Fitting a helical minibinder to a deltaproteobacterial cytoplasmic protein

This site posed a problem of mixed chemistry. Along one target helix and a neighbouring strand and loop, greasy side chains that favour burial lay among charged and amide groups that need water or a polar partner. The target was a cytoplasmic protein from unclassified Deltaproteobacteria, possibly one domain of it, and the binder was a 91-residue helical miniprotein. All structures and binding effects described here were computed, not measured at the bench.

Target sequence: MMDEQPDNLEFKIDRSNLYSEESFSDLKTGTIKRLTPVKADGSMDKSRKTIFVGHTSILTPNGPLPIQNNIPAKDLQQAIKKFPEVMQLAMDQLIEEVKRYQEQEQGRIQKADSGLIIPGR

Starting binder: MSEEEEEEREREQNRRLKELFLLLLEILLNPDLRIMRRRGVSEEDIEEMEALYKELVEEIVESEDVQGTYQKAYERMEELYKRIMRRAERQ

Here is the predicted structure of the unmutated complex.
């Protein structure tokens, strides 16, 4: 039996992969999260790089459809400049995922990493 | 960024939104049609659902407010599906 069995769930935070999160939002188009690596005591981990993640969503009758992607950037200003391009790539990837789901047929509806939820009958 | 470049980017985003919502509409339709056929819904009712779908596709393609247009399309398909299934229950 594999460790991923449903009856043996373990909620462990990975102490070696911890980040402090800051959110920067224009309250309209989206949000950029700056993930600063930290050690288990919360102090800065200078051995790892800061990560930027872009977030937006599309409103549907079934709720928001979240879209996110990593933004390869050195600072927030560069992340803001790259946000449109990066989110467009994420949109293209989502569209491709939906096309593959559609090709599988039989109405199996699966939540994608981008949060796609398509309720069937 | 020039106004022309910004307008072009907005048109590309709108096109992608239309593509996404057209895919979502088709994914909604196909299970409905399968259930309807299994339940013995009349050919006229199947054709009515397919005609509505075609109309809704055109409305989304021509829309300026893609999200609002899809919301209305979703509601119209749900309403027709429920009406068709109520007819089938009276058999």
């Amino acid at each position: 039996m594999m460790d991923e069995q449903p009856d043996n769930l373990e909620f462990k935070i990975d102490r070696s992969n911890l980040y402090s999160e800051e959110s920067f939002s224009d309250l309209k188009t989206g949000t950029i999260k700056r993930l600063t690596p930290v050690k288990a005591d919360g102090s800065m981990d200078k051995s790892r790089k800061t990560i930027f993640v872009g977030h937006t969503s599309i409103l549907t009758p079934n709720g928001p459809l979240p879209i996110q992607n990593n933004i390869p950037a050195k600072d927030l200003q560069q992340a803001i400049k790259k946000f449109p391009e990066v989110m467009q790539l994420a949109m293209d990837q989502l569209i491709e995922e939906v096309k593959r789901y559609q090709e599988q047929e039989q109405g199996r509806i699966q939540k994608a990493d981008s949060g796609l939820i398509i309720p069937g009958r | 960024m020039s106004e022309e470049e910004e307008e072009e980017r907005e048109r590309e985003q709108n096109r992608r939104l239309k593509e996404l919502f057209l895919l979502l509409l088709e994914i909604l339709l196909n299970p409905d049609l399968r259930i309807m056929r299994r339940r013995g819904v009349s050919e006229e009712d199947i054709e009515e659902m397919e005609a509505l779908y075609k109309e809704l596709v055109e409305e989304i393609v021509e829309s300026e407010d893609v999200q609002g247009t899809y919301q209305k399309a979703y509601e119209r398909m749900e309403e027709l599906y429920k009406r068709i299934m109520r007819r089938a229950e009276r058999q």

The starting design laid its first helix along the target helix, while its third helix met the loop at target Pro61. Every substitution was in the binder, and each mutant was made from and compared with the baseline, the best design up to that point.

With p.Glu26Lys and p.Pro31Arg in place, the binder plausibly bound better, by prediction. In the first helix, Glu26 had hydrogen-bonded to target Gln102, whereas lysine packed against it. Pro31 had made no steady contact, arginine only grazed target Arg121, and binder Leu20 lost target Leu94. These contacts hardly explained the gain, although removing a proline may have steadied the helix. Both substitutions were carried forward.

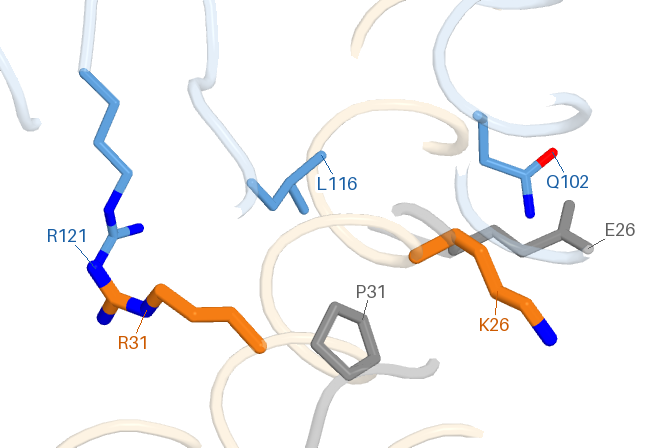
The p.Glu26Lys and p.Pro31Arg sites with target Gln102, Leu116 and Arg121, showing old side chains in gray, new ones in orange and target residues in blue. Dashes in these pictures mark polar contacts in a single prediction; the discussion ignores those that don't recur across predictions.

The p.Arg9Leu and p.Arg16Gln mutant was predicted to bind more favourably than the baseline. Early in the first helix, Arg9 had no steady partner in the baseline, while leucine packed on the nonpolar ring of target Pro84. Gln16 traded arginine's salt bridge to target Asp92 for hydrogen bonds to Asp92 and the Gln88 backbone, still packing on Gln88, Met91 and Ile95. A shorter amide seemed to suit this half-polar spot, though either substitution could have supplied the gain. Binder Glu12 also reached Gln88, and Leu20 exchanged Ile95 for Ile58 and Leu94. This mutant became the baseline.

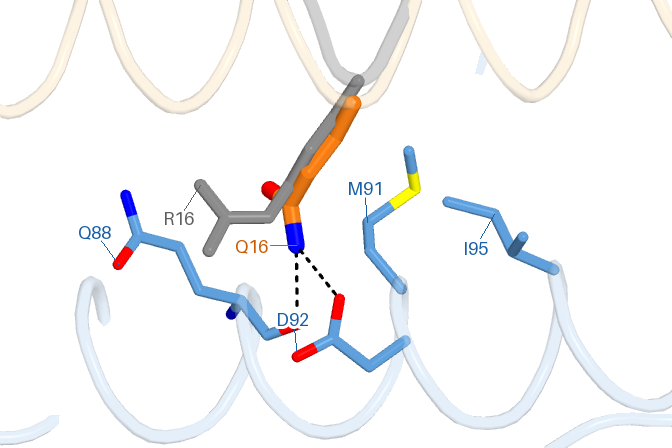
The p.Arg16Gln substitution beside target Gln88, Met91, Asp92 and Ile95.

Next came p.Glu19Lys with p.Tyr74His, which left predicted affinity about the same. Lys19 kept glutamate's packing on target Ile95 but lost the salt bridge to Lys99. On the third helix, His74 still rested on target Pro61, without tyrosine's hydrogen bond to Asn62. Both polar links therefore looked dispensable, perhaps because water competes for such groups. The baseline stood.

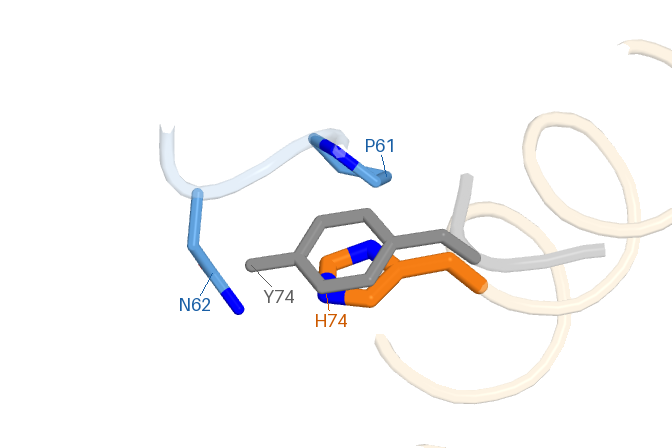
The p.Tyr74His substitution beside target Pro61 and Asn62.

The p.Arg15Ala and p.Leu52Ile form was predicted to grip the target far less tightly. Neither position, in the first and second helices respectively, touched the target steadily before or after. Yet binder Leu20 and Phe21 both left target Ile58, for Ile95 and for Thr60 and Pro61 respectively. The cause was presumably indirect, possibly a β-branched isoleucine disturbing the helical bundle. The pair was dropped.

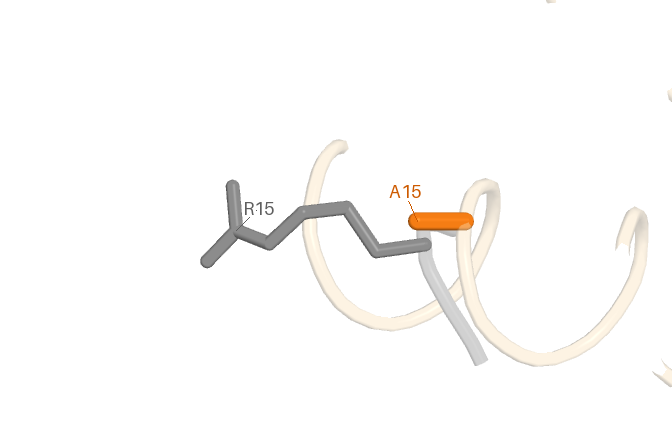
The p.Arg15Ala site, with no target residue near enough to draw.

Together, p.Glu12Tyr and p.Leu20Gln were computed to be strongly affinity-reducing. Tyr12 lost glutamate's packing on target Gln88. Leu20 had sat among target Ile58, Met91 and Leu94, whereas glutamine hydrogen-bonded to Gln88 and Asp92 and packed on Met91 and Ile95. The whole binder shifted, pulling Leu9 off target Pro84. An amide was probably a poor occupant of that greasy hollow, and the baseline was kept.

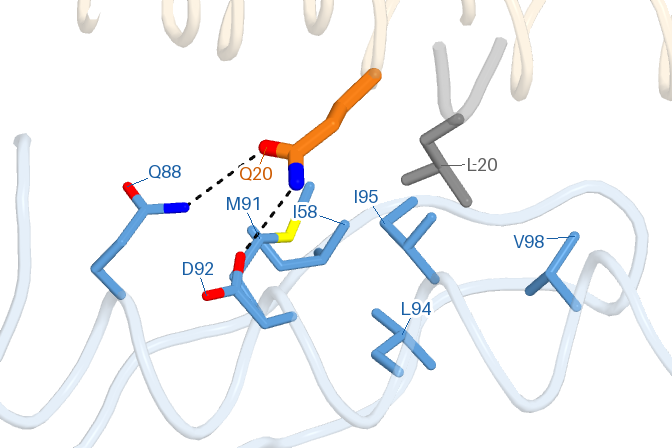
The p.Leu20Gln substitution among target Ile58, Gln88, Met91, Asp92, Leu94 and Ile95.

Given p.Gln16Glu and p.Leu20Met, the binder was expected to bind far worse. No reliable complex emerged, so the new contacts were unknown. Glutamate could not donate hydrogen bonds as Gln16 had, and would have brought negative charge beside target Asp92. Methionine kept position 20 hydrophobic but more flexible, and its share of the loss was unclear. Neither was retained.

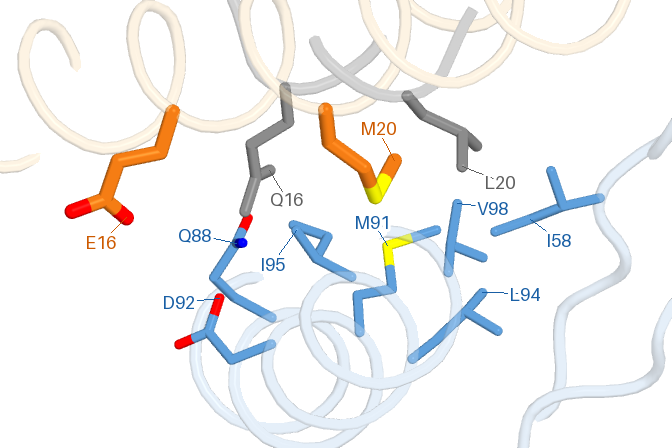
The p.Gln16Glu and p.Leu20Met sites with target Ile58, Gln88, Met91, Asp92, Leu94 and Ile95.

The p.Leu17Phe and p.Leu23Phe mutant was modelled as binding far less favourably than the baseline. Leu17 had packed on target Ile58, and Leu23, further along the first helix, on Val98 and Lys99. The mutant could not be placed with confidence. One or both rings may have been too bulky, and the leucines stayed.

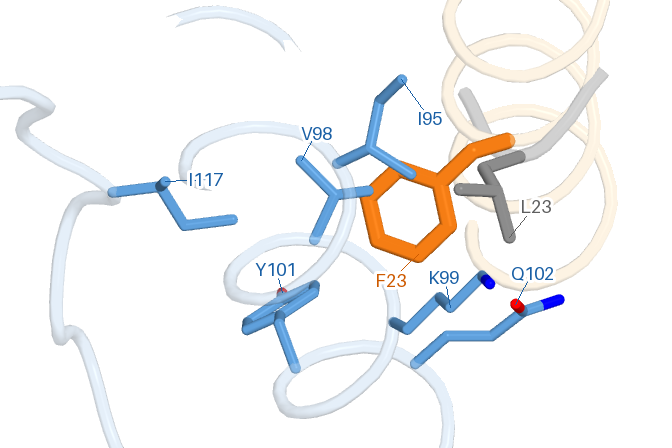
The p.Leu23Phe substitution, overlaid on the baseline pose, near target Ile95, Val98, Lys99 and Gln102.

With p.Leu9Trp and p.Gln16Phe, predicted affinity was sharply lowered. Again no trustworthy arrangement was found. Phenylalanine could not have reproduced the hydrogen bonds from Gln16 to target Gln88 and Asp92, and tryptophan may have crowded Pro84, where leucine had fitted. Both were discarded.

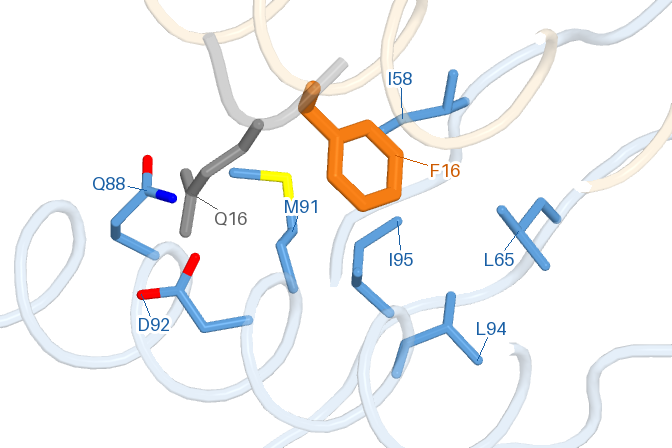
The p.Gln16Phe substitution near target Gln88, Met91, Asp92 and Ile95.

The p.Glu19Asp and p.Leu23Glu form had a weaker computed grip. The shorter Asp19 still touched target Ile95 but no longer paired with Lys99. Glu23 packed on Lys99 while losing leucine's contact with Val98. Since the salt bridge had seemed expendable earlier, lost hydrophobic cover on Val98 was the likelier cause. The baseline was unchanged.

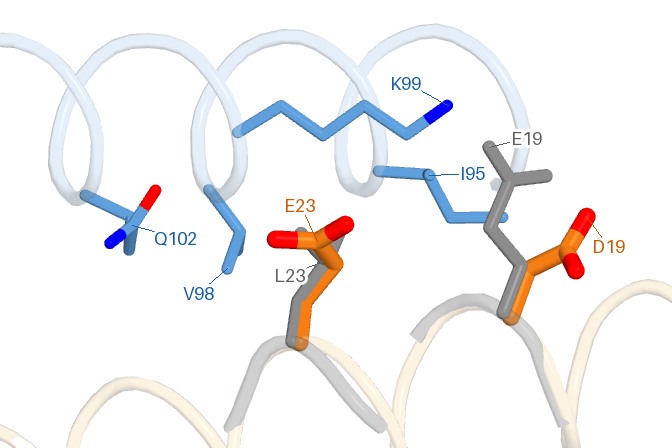
The p.Glu19Asp and p.Leu23Glu sites with target Ile95, Val98, Lys99 and Gln102.

The combination of p.Gln16His and p.Gln71Gly was predicted to reduce affinity greatly. His16 hydrogen-bonded to target Gln88 and Asp92 but lacked glutamine's packing on Gln88, Met91 and Ile95, and binder Leu20 slipped off Ile58. Glycine barely reached target Pro61, where Gln71 had packed, and may have loosened the third helix. Polar bonds alone apparently could not make up for the lost packing, and the mutant was set aside.

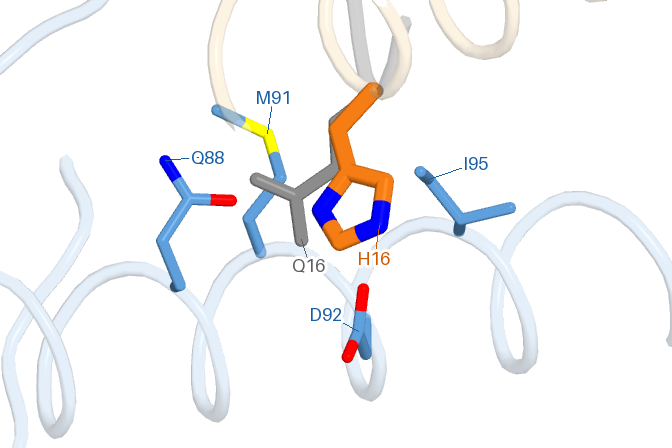
The p.Gln16His substitution beside target Gln88, Met91, Asp92 and Ile95.

Carrying p.Leu20Phe and p.Arg34Pro, the binder plausibly bound worse in the model. Phe20 kept leucine's partners and added target Leu65 and Ile95, but binder Gln16 lost Ile95 and Tyr74 lost its bond to Asn62. Near the end of the first helix, proline replaced the Arg34 salt bridge to target Glu105 with packing on Ile109. Proline's backbone strain could have masked any benefit from the ring. Neither was kept.

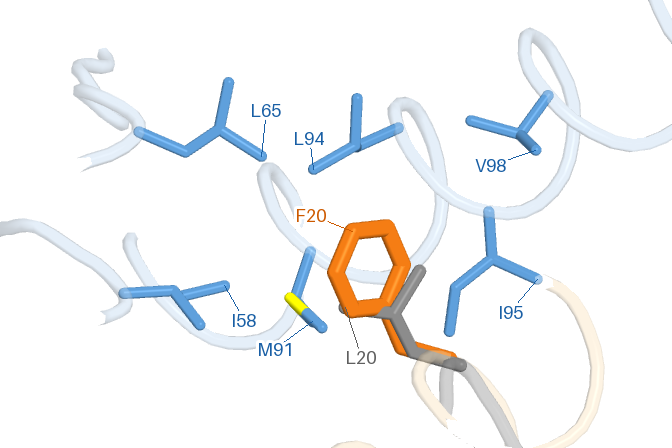
The p.Leu20Phe substitution among target Ile58, Leu65, Met91, Leu94, Ile95 and Val98.

The p.Leu9Pro and p.Leu23Ala mutant was computed to bind less favourably than the baseline. Pro9 left target Pro84 and merely brushed Gln88, from which binder Glu12 and Gln16 withdrew their packing. Ala23 scarcely reached Val98 and Lys99, which leucine had covered. Both sites thus lost nonpolar contact, and proline probably distorted the helix too. The baseline remained.

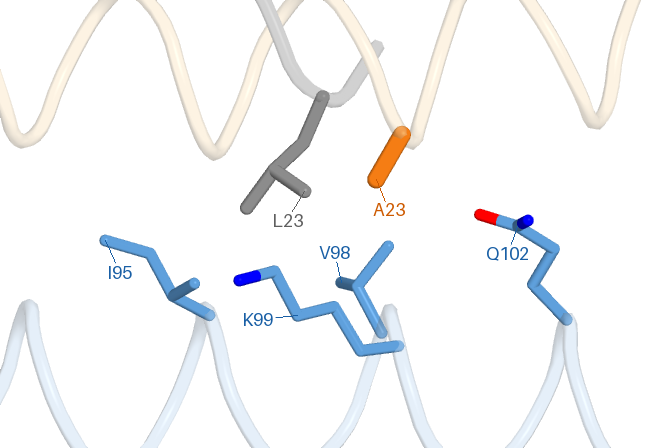
The p.Leu23Ala substitution facing target Ile95, Val98, Lys99 and Gln102.

For p.Leu17Asp with p.Glu19Val, computed affinity fell steeply. The binding geometry was too uncertain to read. Aspartate would have put a charge where Leu17 met target Ile58, a likely penalty, while valine could not pair with Lys99 as Glu19 had and is a poorer helix former. The pair was not taken forward.

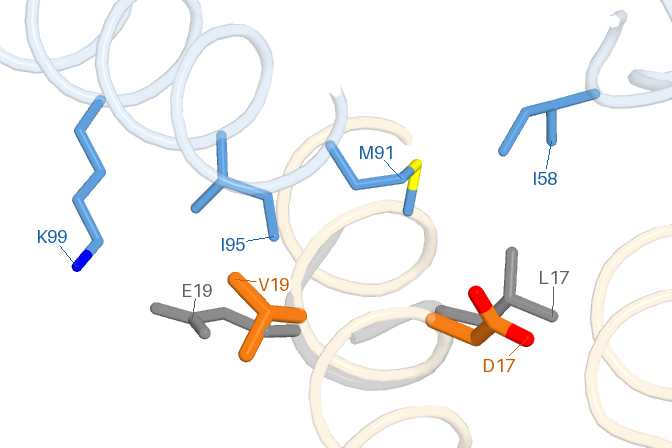
The p.Leu17Asp and p.Glu19Val substitutions, overlaid on the baseline pose, with target Ile58, Met91, Ile95 and Lys99.

The p.Phe21Tyr and p.Arg34Ile form was expected to hold the target less tightly. Tyr21 kept phenylalanine's packing on target Ile58 and added a hydrogen bond to the Leu59 backbone. Ile34, like proline before it, exchanged the Glu105 salt bridge for contact with Ile109. That shared loss suggested the bridge mattered, although neither mutant isolated it. Phe21 and Arg34 stayed.

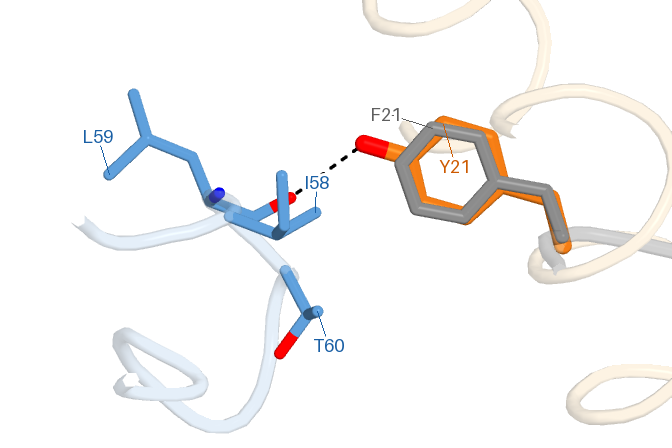
The p.Phe21Tyr substitution beside target Ile58, Leu59 and Thr60.

As a pair, p.Phe21Gln and p.Asn30His were strongly affinity-reducing in the prediction. No dependable complex was obtained. Asn30 had only skimmed target Gln106, so removing the Phe21 ring from Ile58 seemed the more probable culprit. The baseline was retained.

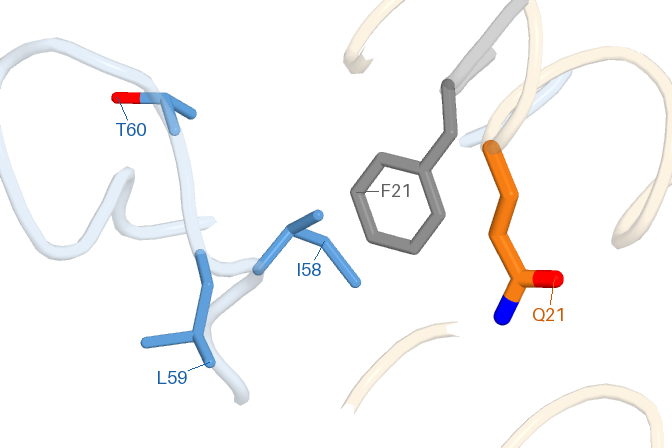
The p.Phe21Gln substitution near target Ile58, Leu59 and Thr60.

With p.Leu9Ile and p.Ile27His, the binder was predicted to bind far worse. Ile9 packed on target Pro84 as leucine had. His27 gave up isoleucine's packing on target Tyr101 and Gln102 for a hydrogen bond to Glu105, while binder Lys26 lost Gln102 and Leu20 lost Ile58. The polar ring probably unseated this stretch of helix, and the mutant was dropped.

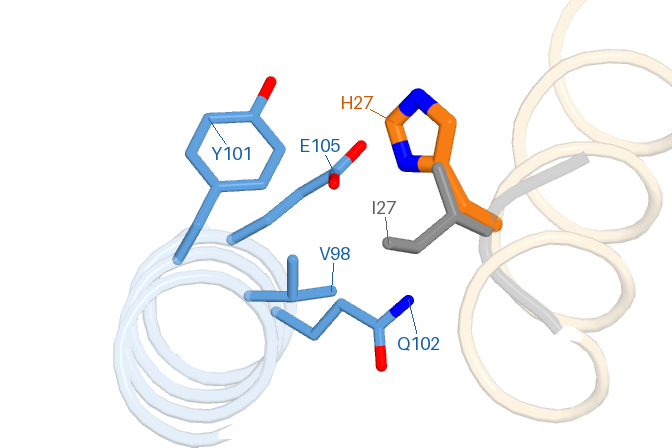
The p.Ile27His substitution near target Val98, Tyr101, Gln102 and Glu105.

The best design overall carried p.Arg9Leu, p.Arg16Gln, p.Glu26Lys and p.Pro31Arg. It was predicted to bind far better than the start, with a confidently modelled interface.

Final binder: MSEEEEEELEREQNRQLKELFLLLLKILLNRDLRIMRRRGVSEEDIEEMEALYKELVEEIVESEDVQGTYQKAYERMEELYKRIMRRAERQ

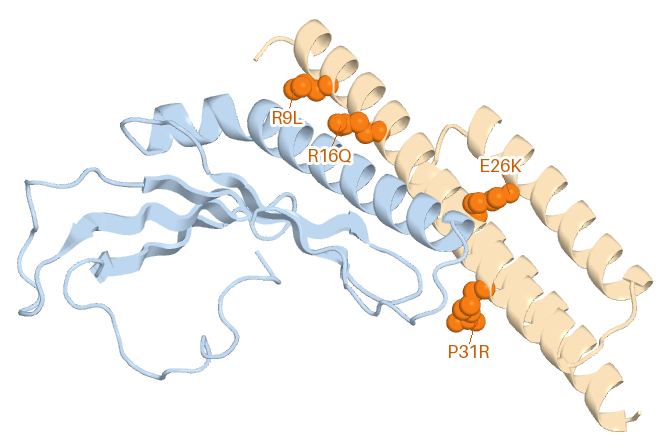
The final complex, with the target in pale blue, the binder in pale orange and side chains that differ from the start as orange spheres.

The predictions favoured a nonpolar stripe along the binder's first helix: Leu9 on target Pro84, Leu17 and Phe21 on Ile58, Leu20 among Ile58, Met91 and Leu94, Leu23 on Val98 and Lys99, and Ile27 on Tyr101 and Gln102. At position 16 they favoured glutamine, which both packed and hydrogen-bonded at target Gln88 and Asp92. Binder Arg34 opposite target Glu105 seemed worth keeping, as did the third helix's cover of Pro61 by Tyr70, Gln71 and Tyr74, whereas the polar links from positions 19 and 74 looked negotiable. Because substitutions came in pairs, each preference remained an inference. On that footing, the predictions argued against polar or much smaller residues in the stripe, aromatic replacements for its leucines, an acid facing Asp92, and proline or glycine within the contacting helices.